A binder for this site on a bacterial HTH arsR-type domain-containing protein faced a mixed chemical problem. The largely helical surface set leucines and aromatic rings beside serines and charged side chains. Covering nonpolar groups is generally favorable, but covering polar ones costs them their water, so the two demands had to be balanced.

Target sequence: MVEHTELDLVFHALGDATRRRMLSELAGGEKTVTRLAEPYAISLAAASKHIKALESAGLIEREVRGRTHICRLSPRPLAEAYRWLSFYEGFWNERLDALERALHEDDRARRKSTEEGEQT

Starting minibinder, 66 residues: SPSLKERFKILKLWLATNELKFKAREYGPKAVKEDLEKLLEQLDEFPDNPDAKEIKRNVEEVLRQA

Co-folded model of the target and the binder:
Amino acid sequence: MVEHTELDLVFHALGDATRRRMLSELAGGEKTVTRLAEPYAISLAAASKHIKALESAGLIEREVRGRTHICRLSPRPLAEAYRWLSFYEGFWNERLDALERALHEDDRARRKSTEEGEQT
Amino acid sequence: SPSLKERFKILKLWLATNELKFKAREYGPKAVKEDLEKLLEQLDEFPDNPDAKEIKRNVEEVLRQA
Repeated sequence: MVEHTELDLVFHALGDATRRRMLSELAGGEKTVTRLAEPYAISLAAASKHIKALESAGLIEREVRGRTHICRLSPRPLAEAYRWLSFYEGFWNERLDALERALHEDDRARRKSTEEGEQT
Repeated sequence: SPSLKERFKILKLWLATNELKFKAREYGPKAVKEDLEKLLEQLDEFPDNPDAKEIKRNVEEVLRQA
């Protein structure tokens, strides 16, 4: 299981749309840094920053073959993030259900008087 | 704009899809066929969400190879 602080790095890295698309591309096979950067209107320097953020989160591995850097997806942190979200989904739903029940008690007294204004 | 519950579910489906894409390359598309078919059912809960549509295209692409 990925430690809590490592999981924080994973979710931070996944907060950027470009990084998510890079990961989806790597799920389909390894790519050089140059090839990974090509679909985006960004410099190699900007792409390298994205790639370093993914690497720091453990989401990719980098292999050097001569002057070429090859990136590969490391899928375990994705699996751990999925498991973590799934574990807390029940807790979330329970708290949201409790809030909704409390609002229903308040709303039952108020909203019945305003239902004639509802438009469909 | 999607609710927080919808965003949460889409993120989970995105994570699962990319792990399964990786597994399909490692073990072959048939090894993940049943799991991908289950993801399609969940993705169909969000037919108008652009992110879900993109994920669905990725899932279908792998399934075509199975």

Every structure described here, and every gain, loss or unchanged result, was estimated by computation rather than measured.

The binder's first helix supplied nearly all of the starting interface, and its third helix added a salt bridge. Each round applied one or more changes to the best design so far, called the reference, and was judged against it.

Round 1 combined F8R, L11G and F22W and gave a large predicted loss. Binder F8 had rested against target L85 and W92, binder L11 against target L85, and binder F22 against target L73 and P75. The variant could not be placed reliably on the target. Adding a charge and removing a side chain probably spoiled nonpolar packing, but no single change could be blamed.

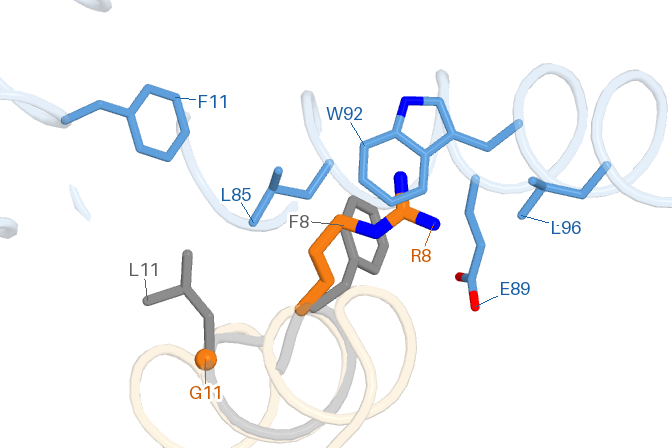
F8R and L11G overlaid on the reference pose, with old side chains in gray, new ones in orange, and target residues including F11, L85 and W92 in blue. These views use one predicted model apiece and draw its polar contacts as dashes; the text goes by what most predictions agree on, which may be fewer bonds.

Round 2 introduced L11P, L15P and E54Q, and the variant ranked far worse. In the reference, binder L11 met target L85, binder L15 lay among target L78, A81 and Y82, and binder E54 paired with target R21. No dependable complex emerged. Proline lacks the backbone hydrogen bond donor that a helix needs, so disruption of the first helix was a plausible cause.

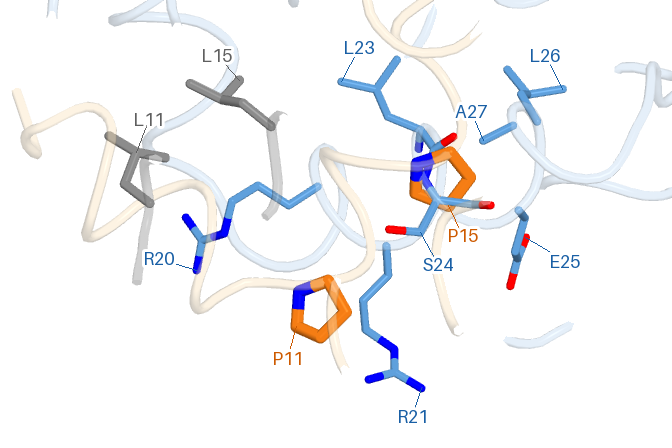
L11P and L15P overlaid on the reference pose, with target R20 through A27.

Round 3 made W14Y alone, and predicted affinity was much lower. The tryptophan had contacted target L14, R20 and L23 and hydrogen bonded to target S24. Tyrosine kept the first two partners and bonded to the backbone of target R20, but no longer reached L23 or S24. In this design, the smaller ring apparently gave up more than it recovered.

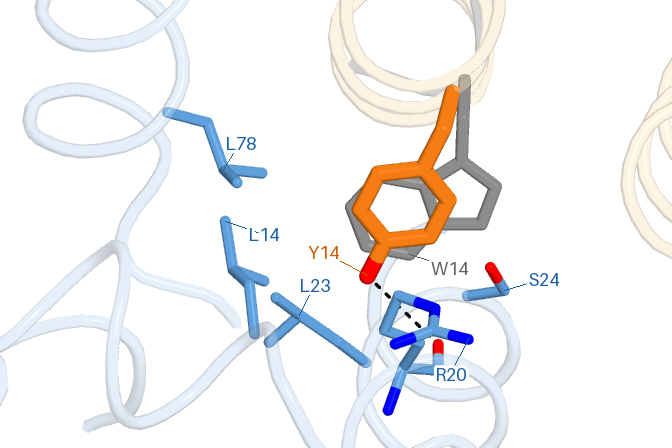
W14Y with target L14, R20, L23 and S24.

In round 4, K12R produced a predicted loss. The lysine had lain along target Y82, L85 and S86, with a hydrogen bond to S86 and a salt bridge to target E89. Arginine preserved the salt bridge but lost the hydrogen bond and the L85 contact. Keeping the charge was not enough, perhaps because the broad guanidinium group fitted less well.

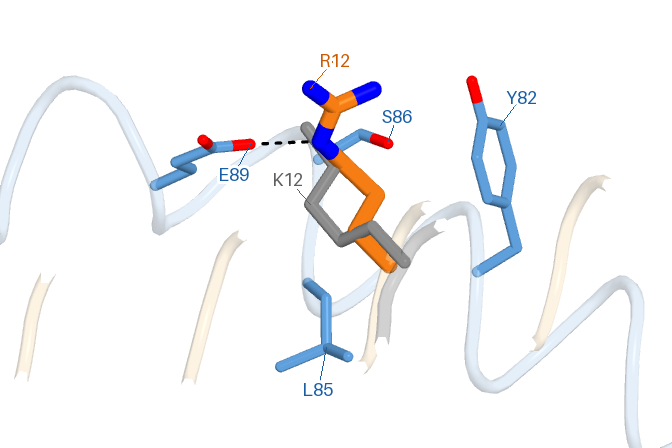
K12R with target Y82, L85, S86 and E89.

F8Y, N18L and K21Y came together in round 5 and ranked far worse. Binder Y8 added contacts with target E89 and L96 and a hydrogen bond to the backbone of target L85. Binder L18 reached target L78 and binder Y21 stayed on target A27, but both positions gave up hydrogen bonds to target S24. Binder K12 also lost its bond to target S86. These polar losses may have outweighed the new packing.

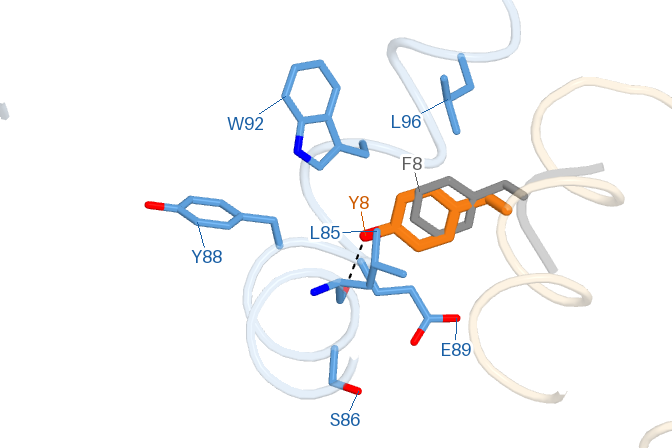
F8Y with target L85, E89, W92 and L96.

Round 6 tried K12L, with a large predicted loss. Leucine touched target Y82, L85 and E89, but could form neither the hydrogen bond to S86 nor the salt bridge to E89. This suggested that hydrocarbon alone was a poor match for this partly polar patch.

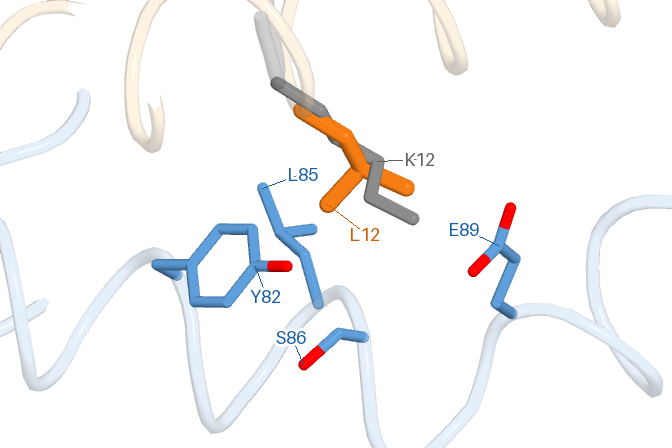
K12L with target Y82, L85, S86 and E89.

With N18F, E19W and F22V in round 7, predicted affinity was much lower. Binder F18 spread across target L23, S24, A27, L73 and L78, without asparagine's hydrogen bond. Binder W19 met only target A79, as the glutamate had, while binder V22 lost hold of target L73 and P75. The bond from binder K12 to target S86 disappeared too. The two large rings may have disturbed the seating of the helix.

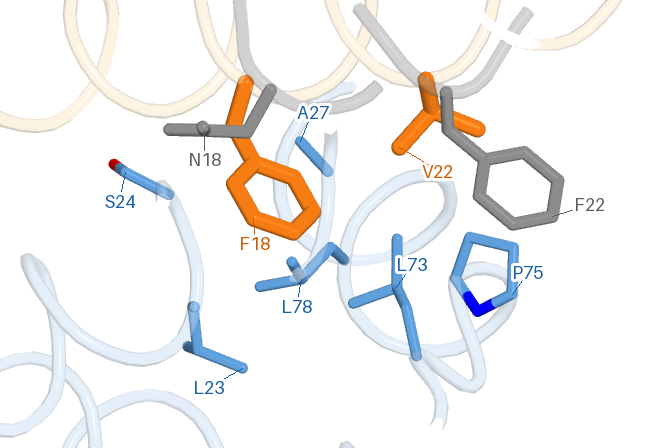
N18F and F22V with target L23, S24, A27, L73, P75 and L78.

Round 8 made N18M, which ranked about the same. Methionine exchanged the hydrogen bond to target S24 and contact with target A27 for contact with target L78. Elsewhere, gains such as a salt bridge from binder D51 to target R20 came with losses such as binder A16 leaving target Y82. The effects seemed to cancel, and the starting design remained the reference.

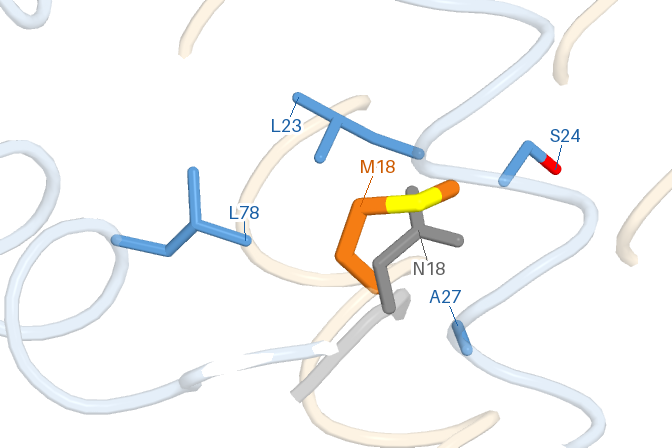
N18M with target S24, A27 and L78.

Round 9 made N18V, which gave a predicted gain. Like methionine, valine sat against target S24 and L78, while binder L11 reached target F11 and binder K21 gained a hydrogen bond to target S24. This time binder K12 and A16 kept their interactions. A compact nonpolar group may have fitted without unsettling its neighbors. The N18V design became the reference.

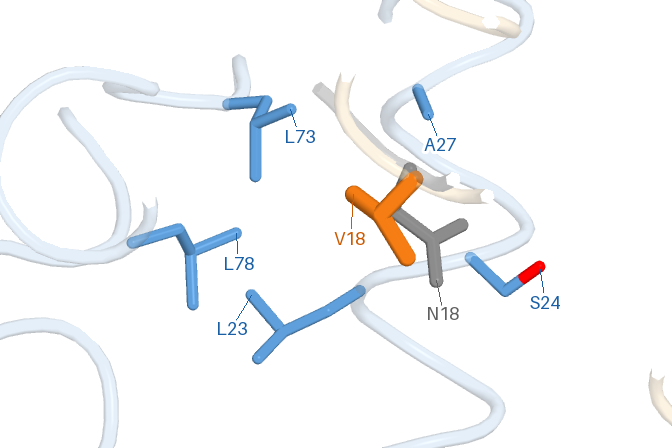
N18V with target S24, A27 and L78.

In round 10, L4K, V18I and E54W ranked far worse. Binder L4 had had no stable partner, binder V18 had met target S24 and L78, and binder E54 had formed a salt bridge with target R21. Tryptophan could not replace that charge pair, but the modelled complex was too uncertain to explain the result.

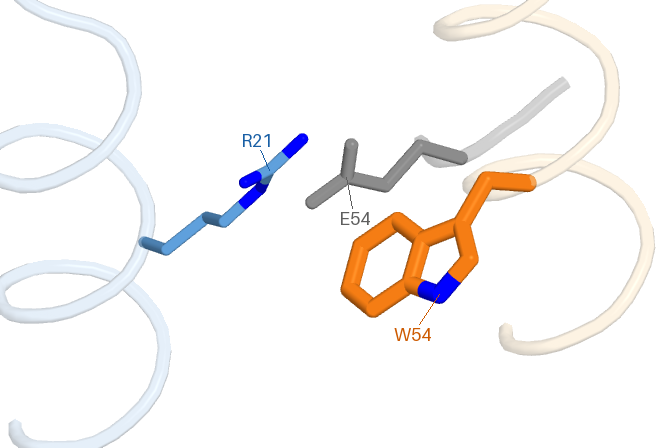
E54W overlaid on the reference pose, with target R21.

Round 11 brought V18A, F22V and Q42E, and predicted affinity was lower. Binder A18 only grazed target A27 and L78, binder V22 met target A27 and P75 instead of L73 and P75, and position 42 in the binder's second helix still made no lasting contact. Alanine may have been too small to replace valine, although that change was not isolated.

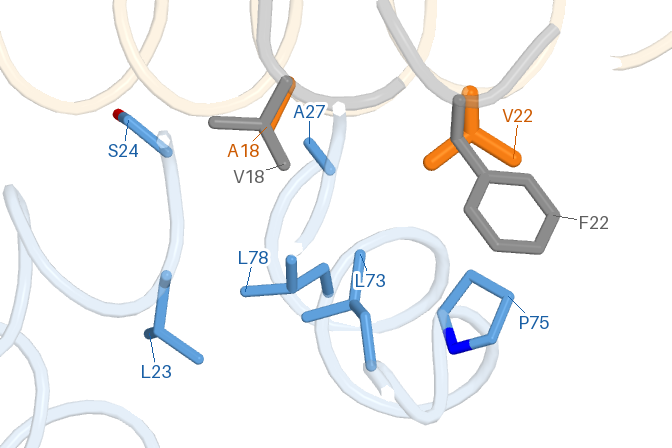
V18A and F22V with target S24, A27, L73, P75 and L78.

Round 12 tested E19L, and predicted affinity was higher. In the reference, the glutamate had no consistent partner. Leucine settled among target P75, L78, A79 and Y82, although binder V18 lost contact with L78. A hydrocarbon side chain probably suited this largely nonpolar patch better than a carboxylate. The new reference carried N18V and E19L.

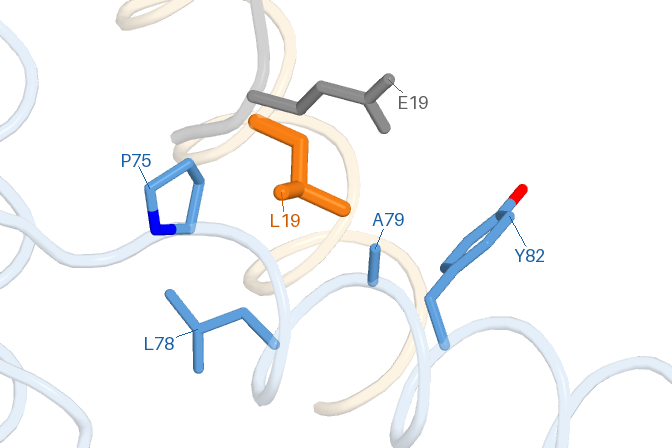
E19L with target P75, L78, A79 and Y82.

K9M, in round 13, left predicted affinity essentially unchanged. The lysine had only brushed target E89, whereas methionine lay against it, and binder F8 gained contact with target W92. Nonpolar contact with a charged residue may have offered little, and the change was not kept.

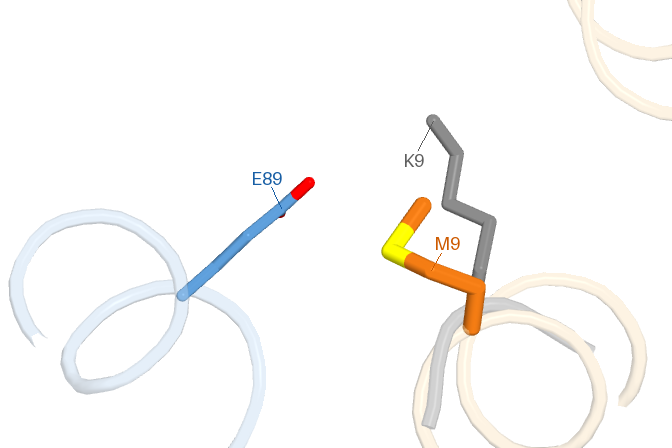
K9M with target E89.

Round 14 placed N58D in the third helix, with neither a predicted gain nor a loss. Aspartate turned a glancing contact with target S24 into a hydrogen bond. The cost of drawing a charge partly out of water may have offset it. The reference stood.

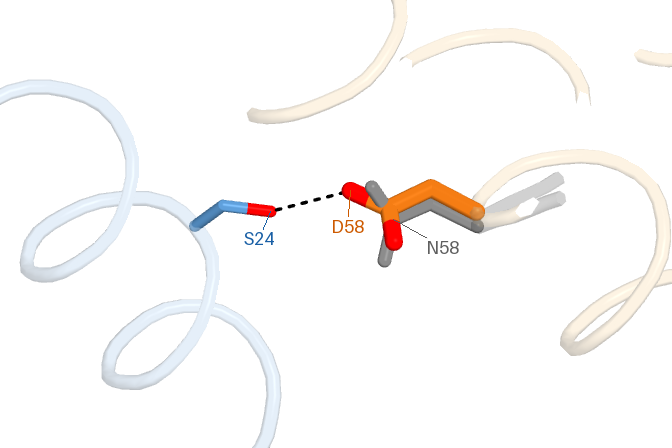
N58D with target S24.

In round 15, K12H ranked level with the reference. Histidine lost the salt bridge to target E89 but met target L85 and hydrogen bonded to target S86, while binder K9 took over the pairing with E89. That compensation might explain why histidine was tolerated where leucine had not been, though the reference had changed since then. Binder K12 was retained.

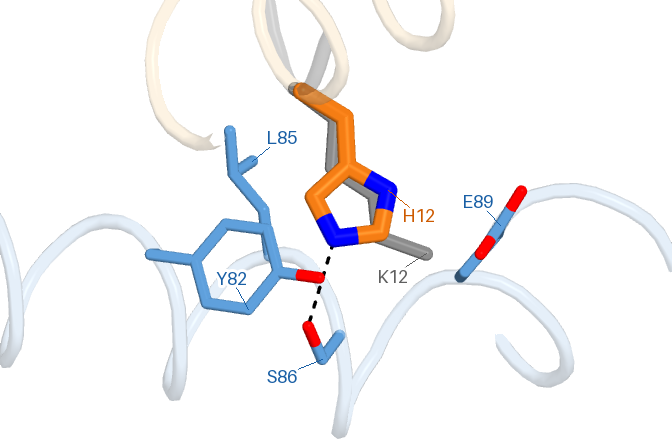
K12H with target Y82, L85, S86 and E89.

Round 16 made F22S, and predicted affinity held steady. The phenylalanine had covered target L73 and P75, which serine scarcely reached. Despite its visible contacts, the ring apparently contributed little overall. The reference was unchanged.

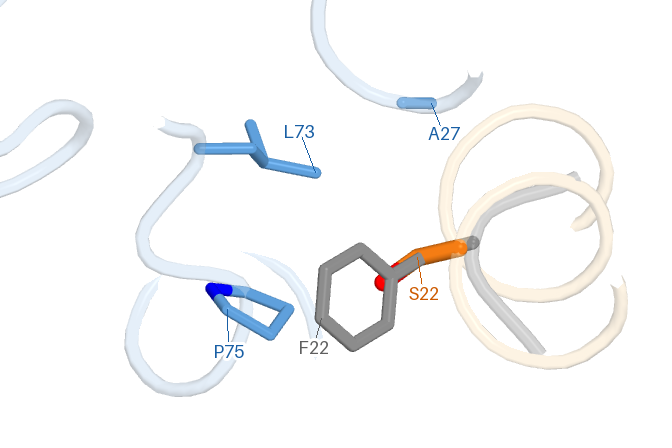
F22S with target A27, L73 and P75.

Round 17 combined W14Y, F22V and Y27Q, and the variant ranked better. Binder Y14 again traded contact with target L23 for a hydrogen bond to the backbone of target R20. Binder V22 met target A27 and P75, leaving L73, and binder position 27 had no regular partner before or after. Binder V18 regained target L78, and binder D51 formed a salt bridge with target R20. Unlike in round 3, the outgoing tryptophan had no bond to target S24 to lose, which may have made its replacement cheaper. No change could be credited alone, and all three entered the reference.

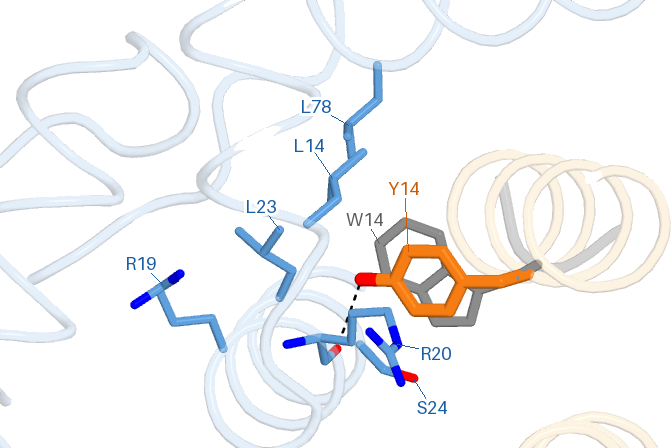
W14Y with target L14, R20, L23 and S24.

Round 18 applied L11V, K21E and V22Q and gave a large predicted loss. Binder V11 kept target L85 but fell short of target F11 and L14. Binder E21 touched target A27 and G28 without lysine's hydrogen bonds to target S24, and binder Q22 shifted from target A27 to L73 while keeping P75. Binder V18 and N58 also parted from target S24. Thinner packing and the loss of the network around that serine were both plausible causes.

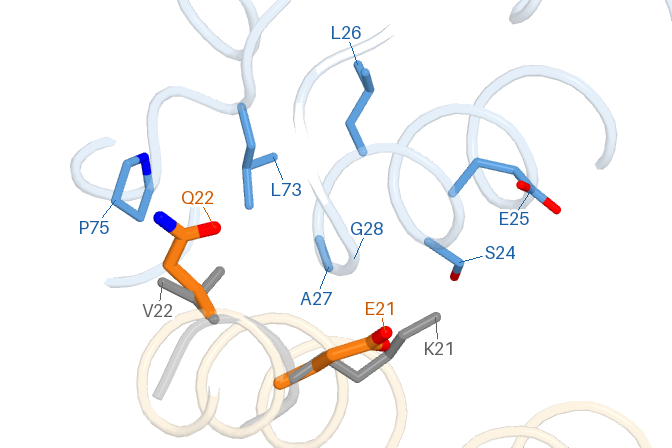
K21E and V22Q with target S24, A27, G28, L73 and P75.

The best design overall came from round 17. It carried W14Y, N18V, E19L, F22V and Y27Q, ranked far better than the start, and had a confidently predicted interface.

Final sequence: SPSLKERFKILKLYLATVLLKVKAREQGPKAVKEDLEKLLEQLDEFPDNPDAKEIKRNVEEVLRQA

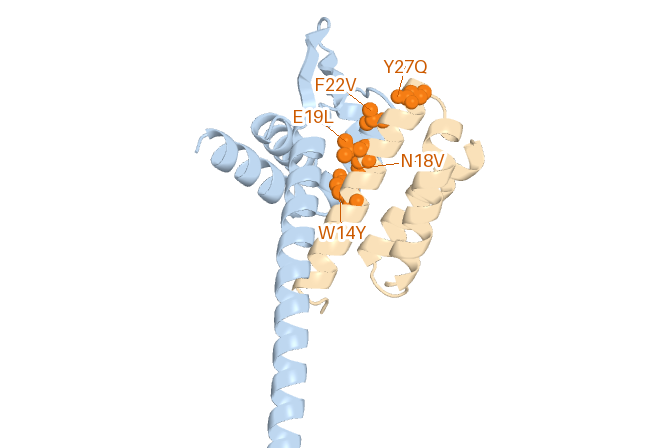
The whole final complex, with the target in pale blue, the binder in pale orange, and side chains that differ from the start as orange spheres.

The predictions favored an unbroken first helix with a nonpolar face: binder L11 against target F11, L14 and L85, and binder L15, A16 and L19 over the patch formed by target L78, A79, A81 and Y82. The clearest single improvements were a compact valine at binder position 18 and leucine at 19. Binder position 14 held an aromatic ring against target L14 and R20, with tyrosine's success depending on the surrounding sequence, while binder position 22 did not need a large side chain.

Around that face, the predictions favored polar partners: lysine or histidine at binder position 12 near target S86, with a binder lysine paired to target E89. The best design also set binder K21 and N58 on target S24, and binder D51 and E54 opposite target R20 and R21. The predictions argued against leucine or arginine at binder position 12. Less directly, since these changes came in groups, they also disfavored proline or glycine in the first helix, shortening binder L11, and giving up the polar contacts of binder K21 or E54.